The binder studied here, a nanobody, covers a strand of its target, the loop that follows it and a spot on a nearby helix. The target is a DUF1398 domain-containing protein from Salmonella enterica. All structures and changes in binding described here come from calculation, with none measured in the lab.

Target sequence: MKSNRKLIKVNSTPNTQLIKLTSAKHFSGEHSYEKYCTDLATAGVFKWIVELNQKTRQYWSKDNKLLYIENVVMPL

Starting nanobody: QVQLQESGGGLVQPGGSLRLSCAASGSIGSLDIMGWYRQAPGKQREQVATITSGGNINYADSVKGRFTISRDNAKNTVYLQMNSLKPEDTAVYYCNAEWEILPPMLLTSWGQGTQVTVSS

Predicted complex (target, then binder):
Amino acid sequence: MKSNRKLIKVNSTPNTQLIKLTSAKHFSGEHSYEKYCTDLATAGVFKWIVELNQKTRQYWSKDNKLLYIENVVMPL
Amino acid sequence: QVQLQESGGGLVQPGGSLRLSCAASGSIGSLDIMGWYRQAPGKQREQVATITSGGNINYADSVKGRFTISRDNAKNTVYLQMNSLKPEDTAVYYCNAEWEILPPMLLTSWGQGTQVTVSS
Repeated sequence: MKSNRKLIKVNSTPNTQLIKLTSAKHFSGEHSYEKYCTDLATAGVFKWIVELNQKTRQYWSKDNKLLYIENVVMPL
Repeated sequence: QVQLQESGGGLVQPGGSLRLSCAASGSIGSLDIMGWYRQAPGKQREQVATITSGGNINYADSVKGRFTISRDNAKNTVYLQMNSLKPEDTAVYYCNAEWEILPPMLLTSWGQGTQVTVSS
């Protein structure tokens, strides 16, 4: 079962450049969290993980492949 | 802030036993998955065992029947009982915890690692 948001189909073909763009637009404030989730699914992202030791955000496919990793620019 | 504190590693002879502990502290989201991973020199970190808050357990094939993972939800502590240790179990063992914050977003943290050495 997907999350408690709208059911969003995750694209089976990853698009790393779309992930980068989607992240930039969300964290600049341009796109809402809902839009972020939708666009990430279009880009093939099944889940993302904030890793606290390295302070990274990791975007993962449904096949558990790491698609993109970026630094978290703000402290938690 | 989040911290994972591991203990219980050491040097042991083949056939011996060790018990690892890892306590998670900090209050963020819902702590769901805890587990143990290991990394031997020159190798990738591999899953050893995981346990969910609901009690679902997974083991790597290489440790089934020898290792037992358990969890105390009230203390946010995970344990790994390692029996019948072999030299190939030599590695740094890392505790990992995963919290659900706002799915599909997850948050994870790793302990600093504890060395397990199995040698004659």

Numbering runs sequentially along each chain and follows no antibody scheme. The target's strand spans F46 to E51, its loop contributes L52 and N53, and its helix presents Y33. The nanobody's CDR3 loop lies along the strand, with residues 104, 106 and 108 making backbone hydrogen bonds to target W48, V50 and L52, much as in a β-sheet. Nanobody framework residues V2 and W110 also reach the site.

Mutations are always in the nanobody. Each mutant is built on, and compared with, the current lead, which is initially the starting design.

## Mutant 1: P104F and L106F

P104 rests against target W48, and L106 against target I49. With phenylalanine at both positions, predicted binding is stronger, and this mutant becomes the current lead.

F104 touches target R5, F46 and W48, F106 lies against K47, and the backbone hydrogen bonds persist. Nanobody P103 also gains contact with R5. The rings probably bury more surface, including the hydrocarbon stems of arginine and lysine, though their contributions cannot be separated.

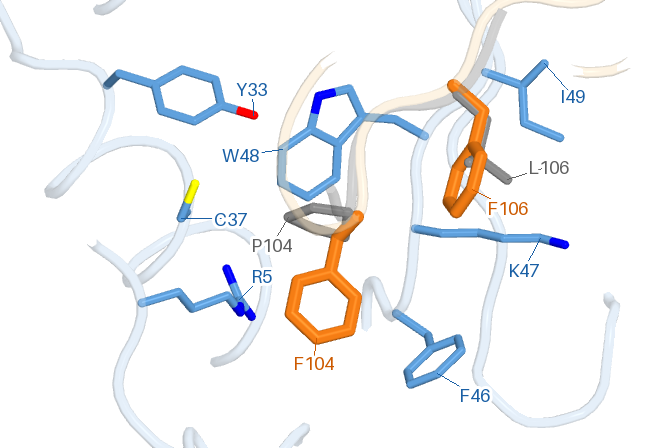
P104F and L106F near target R5, F46, K47, W48 and I49, with old side chains in gray, new ones in orange and target residues in blue. Here and below, any dashes link polar atoms that lie close in one sampled model; the discussion ignores those that don't recur across predictions.

## Mutant 2: T108Y and S109E

T108 sits against target I49 and E51, while S109 touches L52 and hydrogen-bonds to N53. The pair is strongly disfavored by the calculation.

No reliable bound arrangement emerges, so any explanation is tentative. Tyrosine may suit the strand less well than β-branched threonine, or the new glutamate may repel target E51.

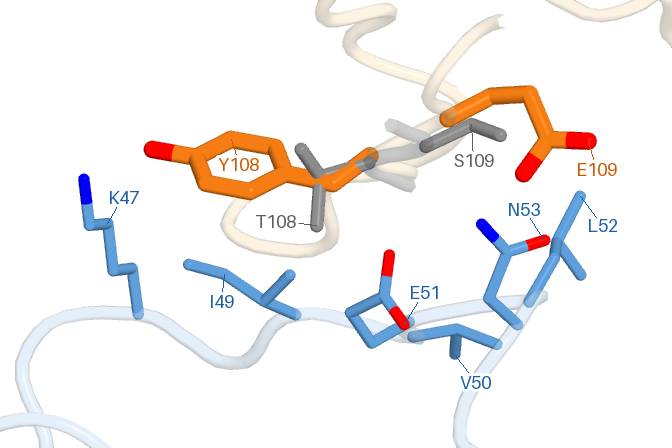
T108Y and S109E beside target I49, E51, L52 and N53.

## Mutant 3: S109Y

This mutation replaces the serine that contacts target L52 and N53 with a large aromatic residue. Predicted binding is essentially unchanged, and the current lead stays.

Y109 keeps the L52 contact but loses the hydrogen bond to N53, while nanobody F104 picks up target I8. Added nonpolar contact may roughly offset the lost bond.

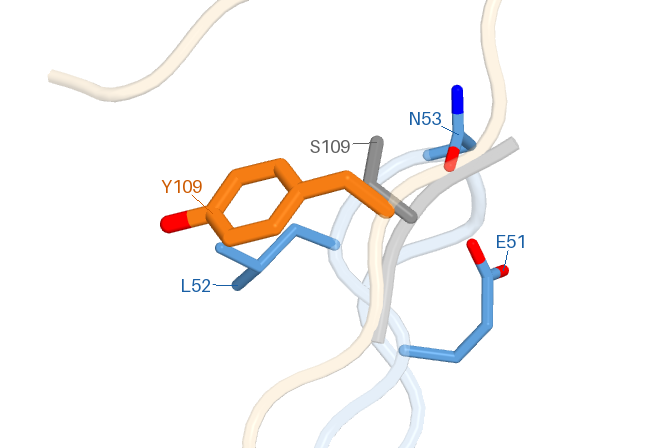
S109Y beside target E51, L52 and N53.

## Mutant 4: P103W and F106P

P103 touches target R5. F106 lies against K47 and pairs its backbone with W48 and V50. Computed binding goes down sharply.

The model cannot place this nanobody with confidence. Proline has no backbone NH to donate, so it plausibly disrupts strand pairing at 106, although the bulky tryptophan may also contribute.

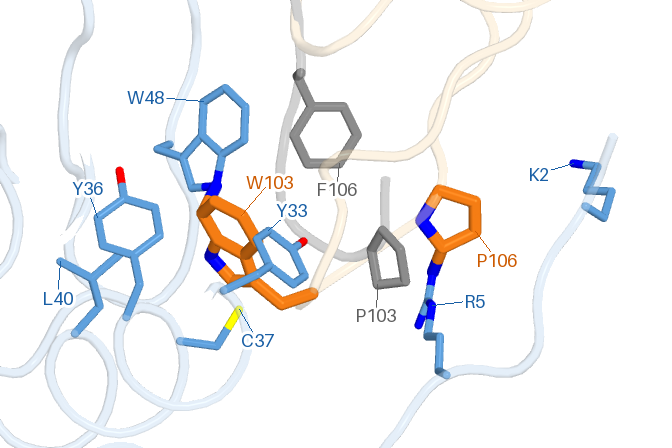
P103W and F106P, with target residues including R5, Y33 and W48.

## Mutant 5: F106V and L107K

F106 covers target K47, and its neighbor L107 touches target L52. The modelled interaction gets much weaker.

Again the docking is uncertain. Removing a ring and putting a charge beside a nonpolar patch could each be costly.

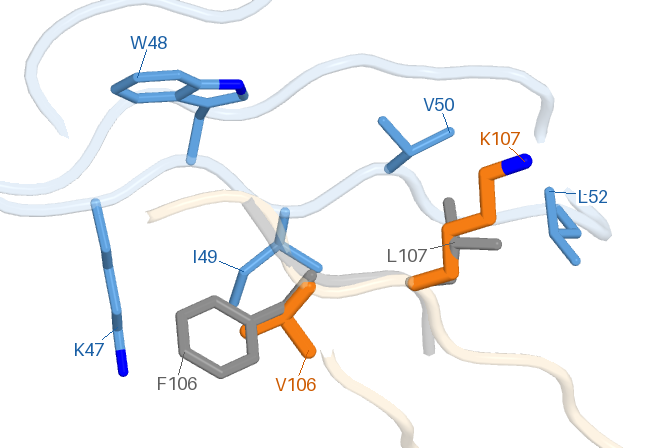
F106V and L107K near target K47, V50 and L52.

## Mutant 6: M105F

M105 leans on target W48. Predicted binding is improved by this single mutation, and F105 joins the current lead.

The ring contacts both W48 and V50, which project from the same face of the target's strand. Elsewhere, F104 gains target K47 and T108 loses target E51. A flat, fairly rigid side chain probably covers the W48 and V50 patch better than flexible methionine does.

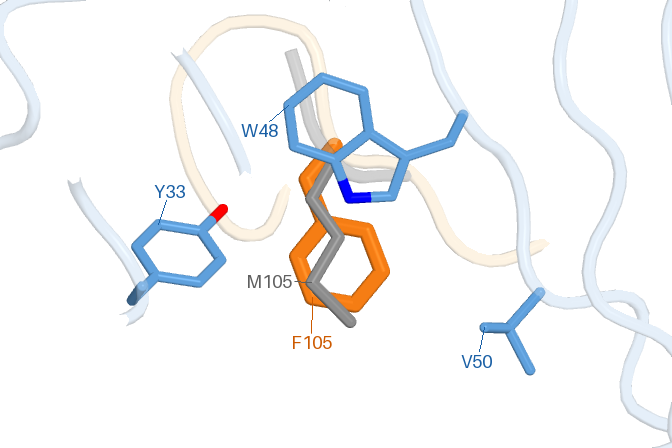
M105F beside target Y33, W48 and V50.

## Mutant 7: L107Q and S109T

L107 contacts target V50 in the current lead, and S109 contacts L52 and N53. Predicted binding is weaker, so neither mutation is kept.

T109 preserves the serine's interactions, but Q107 only grazes I49, V50 and L52. Smaller shifts include nanobody W99 replacing nanobody V2 against L52. The polar glutamine is the likelier cause, as it leaves a hydrophobic surface poorly covered.

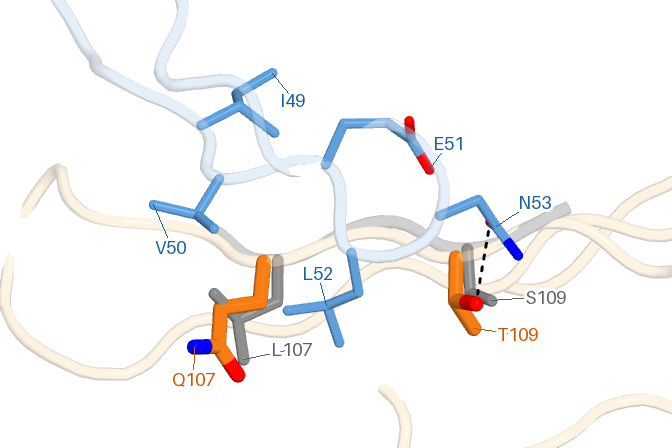
L107Q and S109T near target I49, V50, L52 and N53.

## Mutant 8: E98I and L107I

E98 makes no lasting contact with the target, whereas L107 touches target V50. This combination is favored by the calculation, and both mutations enter the current lead.

I107 now rests on target L52, F106 gains I49, and T108 regains E51. Isoleucine's β-branching may help hold the extended backbone. I98 also stays off the target, so contacts cannot explain any part it plays.

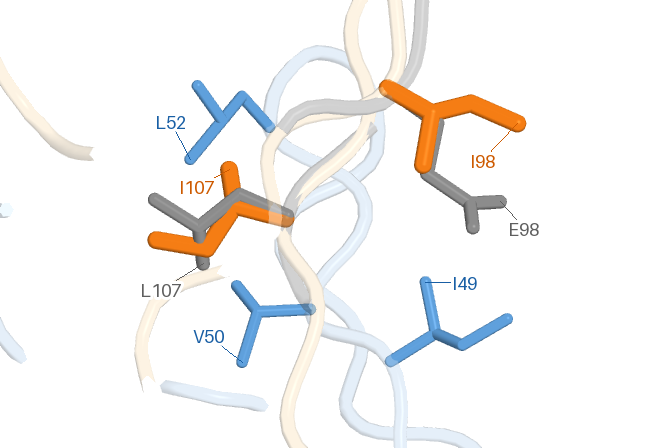
E98I and L107I, with target I49, V50 and L52.

## Mutant 9: F105S and F106W

F105 spans target W48 and V50, while F106 touches K47 and I49. Predicted binding is greatly reduced.

W106 retains the phenylalanine's contacts. S105 touches W48 and hydrogen-bonds to it but no longer reaches V50, and F104 trades K47 for W48. Losing nonpolar coverage at 105 seems the likelier problem, though the tryptophan is not tested alone.

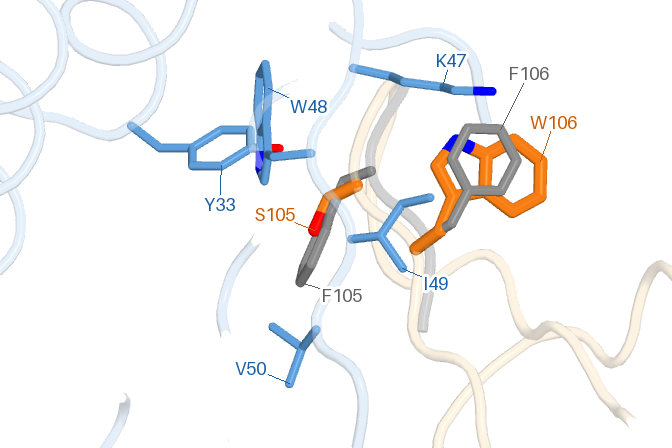
F105S and F106W near target K47, W48, I49 and V50.

## Mutant 10: P103V and F105W

P103 only brushes target R5, and F105 covers W48 and V50. Computed binding goes down by a wide margin.

V103 contacts target K2, while W105 touches Y33 and W48 and gives up V50. The larger ring may fit this patch poorly, and removing proline may loosen the loop.

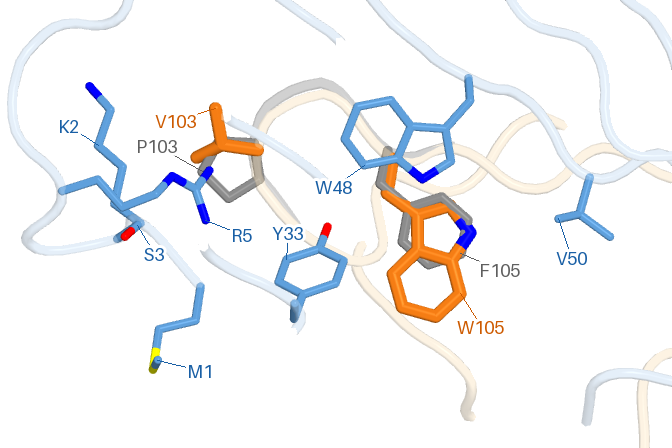
P103V and F105W near target K2, R5, Y33, W48 and V50.

## Mutant 11: I107V and S109Y

I107 and S109 both touch target L52, and the serine also hydrogen-bonds to N53. The modelled interaction gets stronger, making this mutant the current lead.

V107 keeps the L52 contact, Y109 lies against both L52 and N53, and F106 loses I49. S109Y alone was neutral in an earlier lead, so the gain may come from valine, or from tyrosine settling better among its changed neighbors.

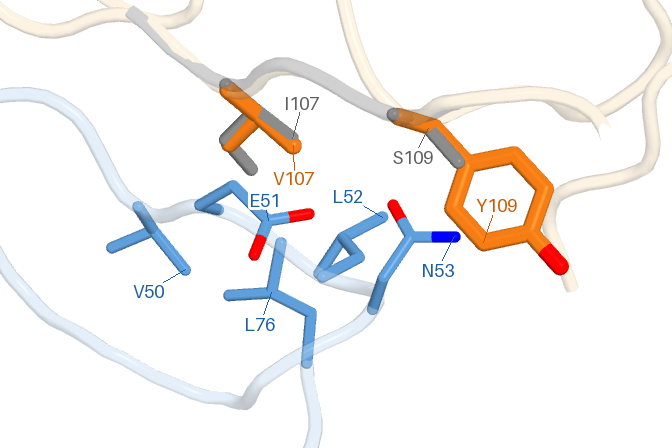
I107V and S109Y near target V50, L52 and N53.

## Mutant 12: L102I and Y109A

L102 touches the target's helix at Y33, and Y109 covers L52 and N53. Predicted binding is reduced, and the current lead stands.

I102 still meets Y33 and F106 regains I49, but A109 reaches only L52. Reduced coverage of the target's loop is a reasonable explanation, although the isoleucine could share the blame.

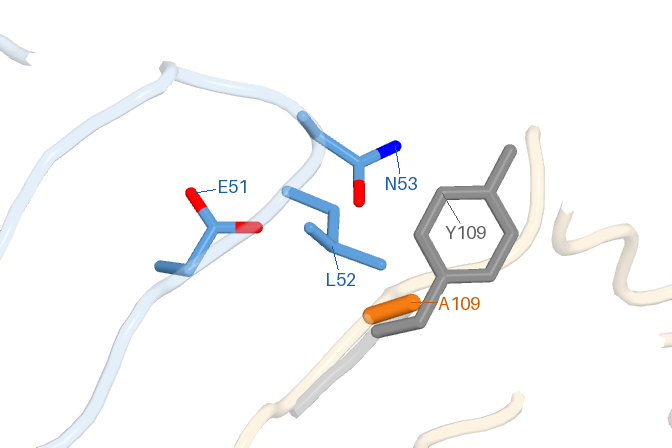
Y109A beside target E51, L52 and N53.

## Mutant 13: L102M

Here methionine replaces the leucine that rests on target Y33. Computed binding stays about level, and leucine is retained.

M102 makes the same contact, suggesting that either nonpolar side chain can serve against this tyrosine.

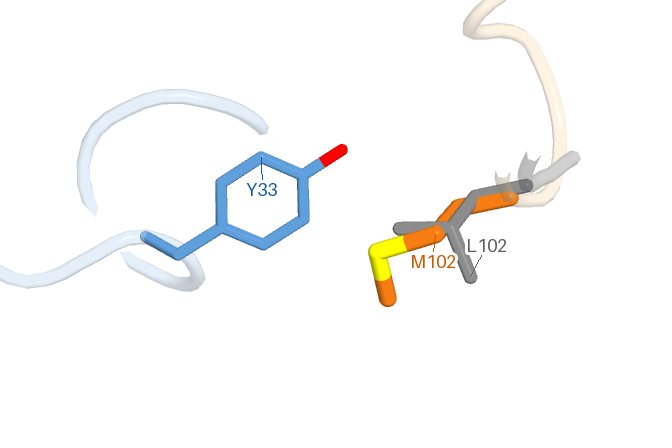
L102M beside target Y33.

## Mutant 14: V107M and T108Y

V107 touches target L52. T108 contacts I49 and E51 and pairs its backbone with V50 and L52. Predicted binding is far weaker.

Y108 keeps those interactions, M107 adds V50, and P103 gains target S3, so the contacts do not explain the loss. Both mutations remove β-branching, which may destabilize the paired strand. T108Y also featured in the poorly scoring mutant 2, but always with a partner.

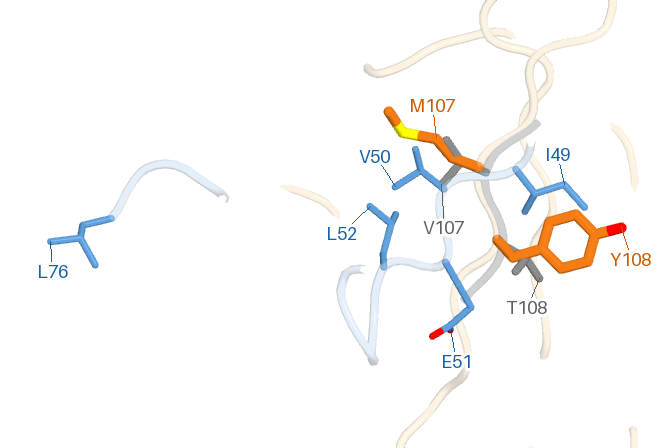
V107M and T108Y near target I49, V50, E51 and L52.

## Mutant 15: F106V

F106 lies against target K47 and makes backbone hydrogen bonds with W48 and V50. On its own, the mutation is heavily disfavored by the calculation.

V106 keeps the backbone bonds but touches I49 in place of K47. The starting leucine also contacted I49 and missed K47, so the ring's reach to the lysine probably matters, through nonpolar contact and perhaps a cation–π interaction. β-branching is evidently no general recipe.

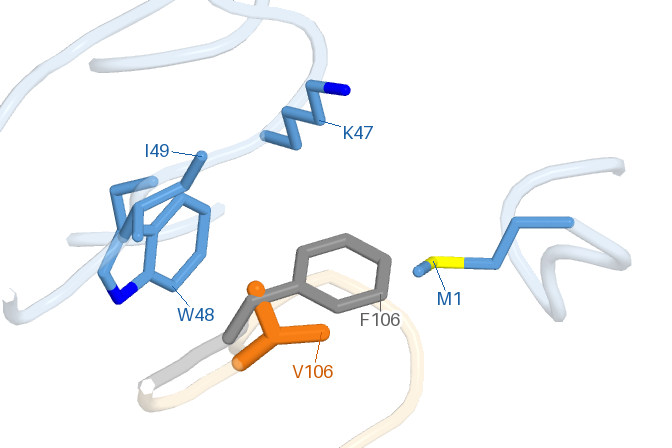
F106V near target K47, W48 and I49.

## Mutant 16: F104V and Y109S

F104 contacts target F46, K47 and W48, while Y109 covers L52 and N53. The modelled interaction gets substantially weaker.

V104 holds on to K47, W48 and its backbone bond but loses F46. S109 touches L52 and restores the hydrogen bond to N53. Shrinking the side chains at both ends of the strand probably uncovers too much surface.

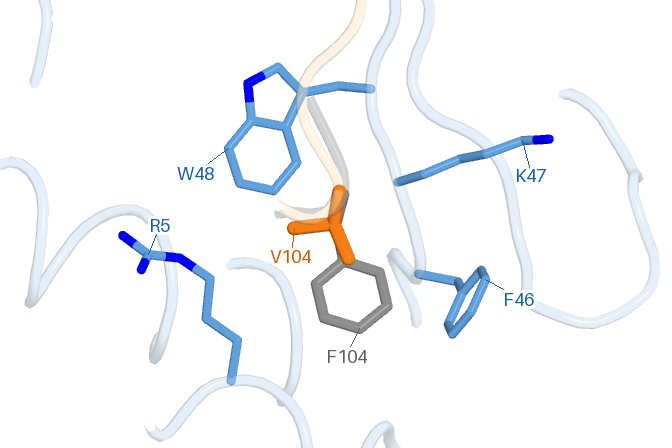
F104V near target R5, F46, K47 and W48.

## Mutant 17: F105I and Y109N

F105 sits over target W48 and V50, and Y109 over L52 and N53. Computed binding goes down steeply.

No trustworthy complex is found, so new contacts cannot be read. Isoleucine may be the wrong shape to replace the flat ring at 105, but a second ring is lost at the same time.

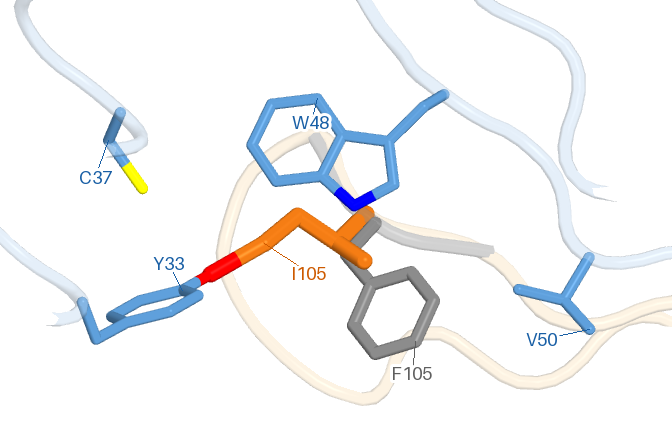
F105I near target Y33, W48 and V50.

## Mutant 18: F104Y and F105W

F104 meets target F46, K47 and W48, and F105 meets W48 and V50. The calculation disfavors this pair, and both phenylalanines stay.

Y104 keeps F46, K47 and the backbone bond but loses its other contact with W48. W105 again takes up Y33 at the expense of V50, as in mutant 10. Ring size and shape appear to matter beyond aromatic character alone.

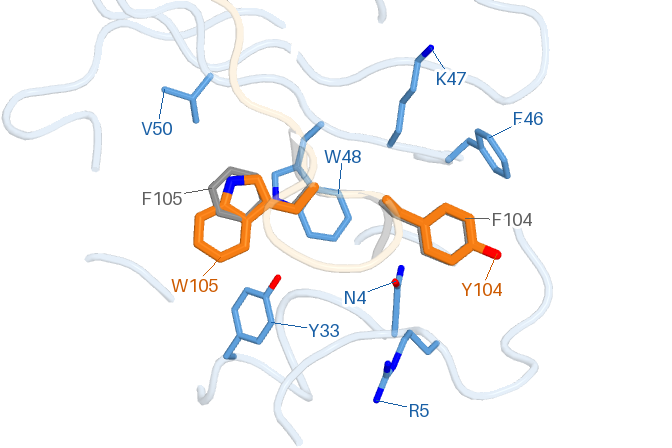
F104Y and F105W near target Y33, F46, K47, W48 and V50.

## Mutant 19: Y109N

Y109 rests against target L52 and N53. With asparagine in its place, predicted binding is weaker, and the tyrosine is kept.

N109 touches L52 and hydrogen-bonds to N53, including its backbone, while nanobody W110 loses its packing against N53 and P103 gains target S3. In this background the ring's coverage seems worth more than the new bonds, perhaps because polar groups can already bond to water when unbound.

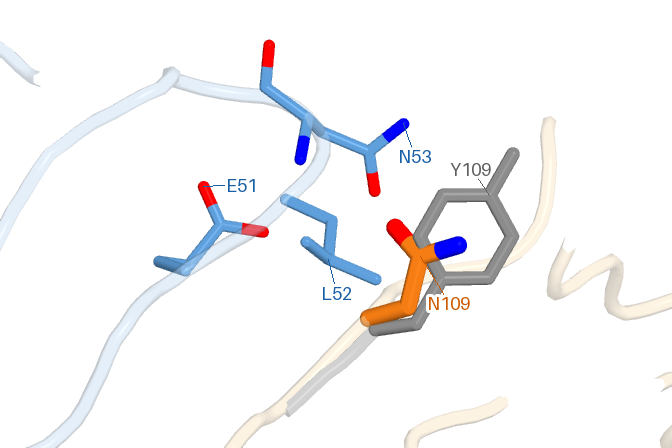
Y109N beside target E51, L52 and N53.

## What the predictions favor

The best design overall is mutant 11, which carries E98I, P104F, M105F, L106F, L107V and S109Y. Its predicted binding is much stronger than that of the starting nanobody, and its interface is modelled with confidence.

Final nanobody: QVQLQESGGGLVQPGGSLRLSCAASGSIGSLDIMGWYRQAPGKQREQVATITSGGNINYADSVKGRFTISRDNAKNTVYLQMNSLKPEDTAVYYCNAIWEILPFFFVTYWGQGTQVTVSS

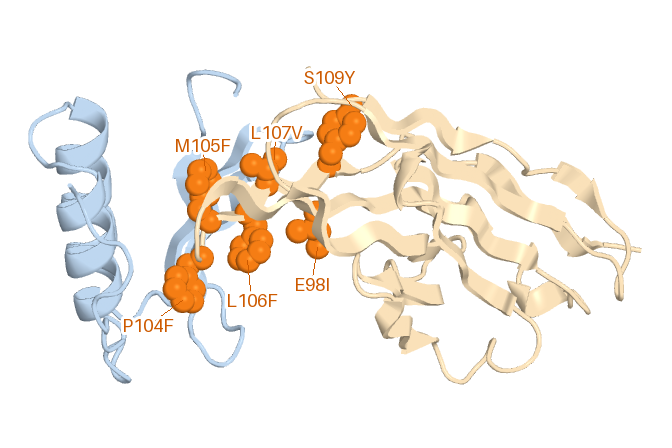
The whole final complex, with the target in pale blue, the nanobody in pale orange and side chains that differ from the start as orange spheres.

The predictions favor a binder that pairs its backbone with target W48, V50 and L52 through positions 104, 106 and 108, and covers that strand with mostly nonpolar side chains. Phenylalanine is preferred at 104 against F46, K47 and W48, at 105 across W48 and V50, and at 106 against K47. Single mutations support the latter two most directly.

Toward the target's loop, the calculation favors a β-branched hydrophobic residue at 107, threonine at 108 and, in the final background, tyrosine at 109 over L52 and N53, with framework V2 and W110 alongside. Leucine or methionine at 102 suits target Y33. The value of I98 remains unresolved.

The clearest things to avoid are valine at 106 and asparagine at 109. Paired mutations also argue, less directly, against replacing P103, shrinking 104, putting serine, isoleucine or tryptophan at 105, proline at 106, polar or charged residues at 107, and tyrosine at 108.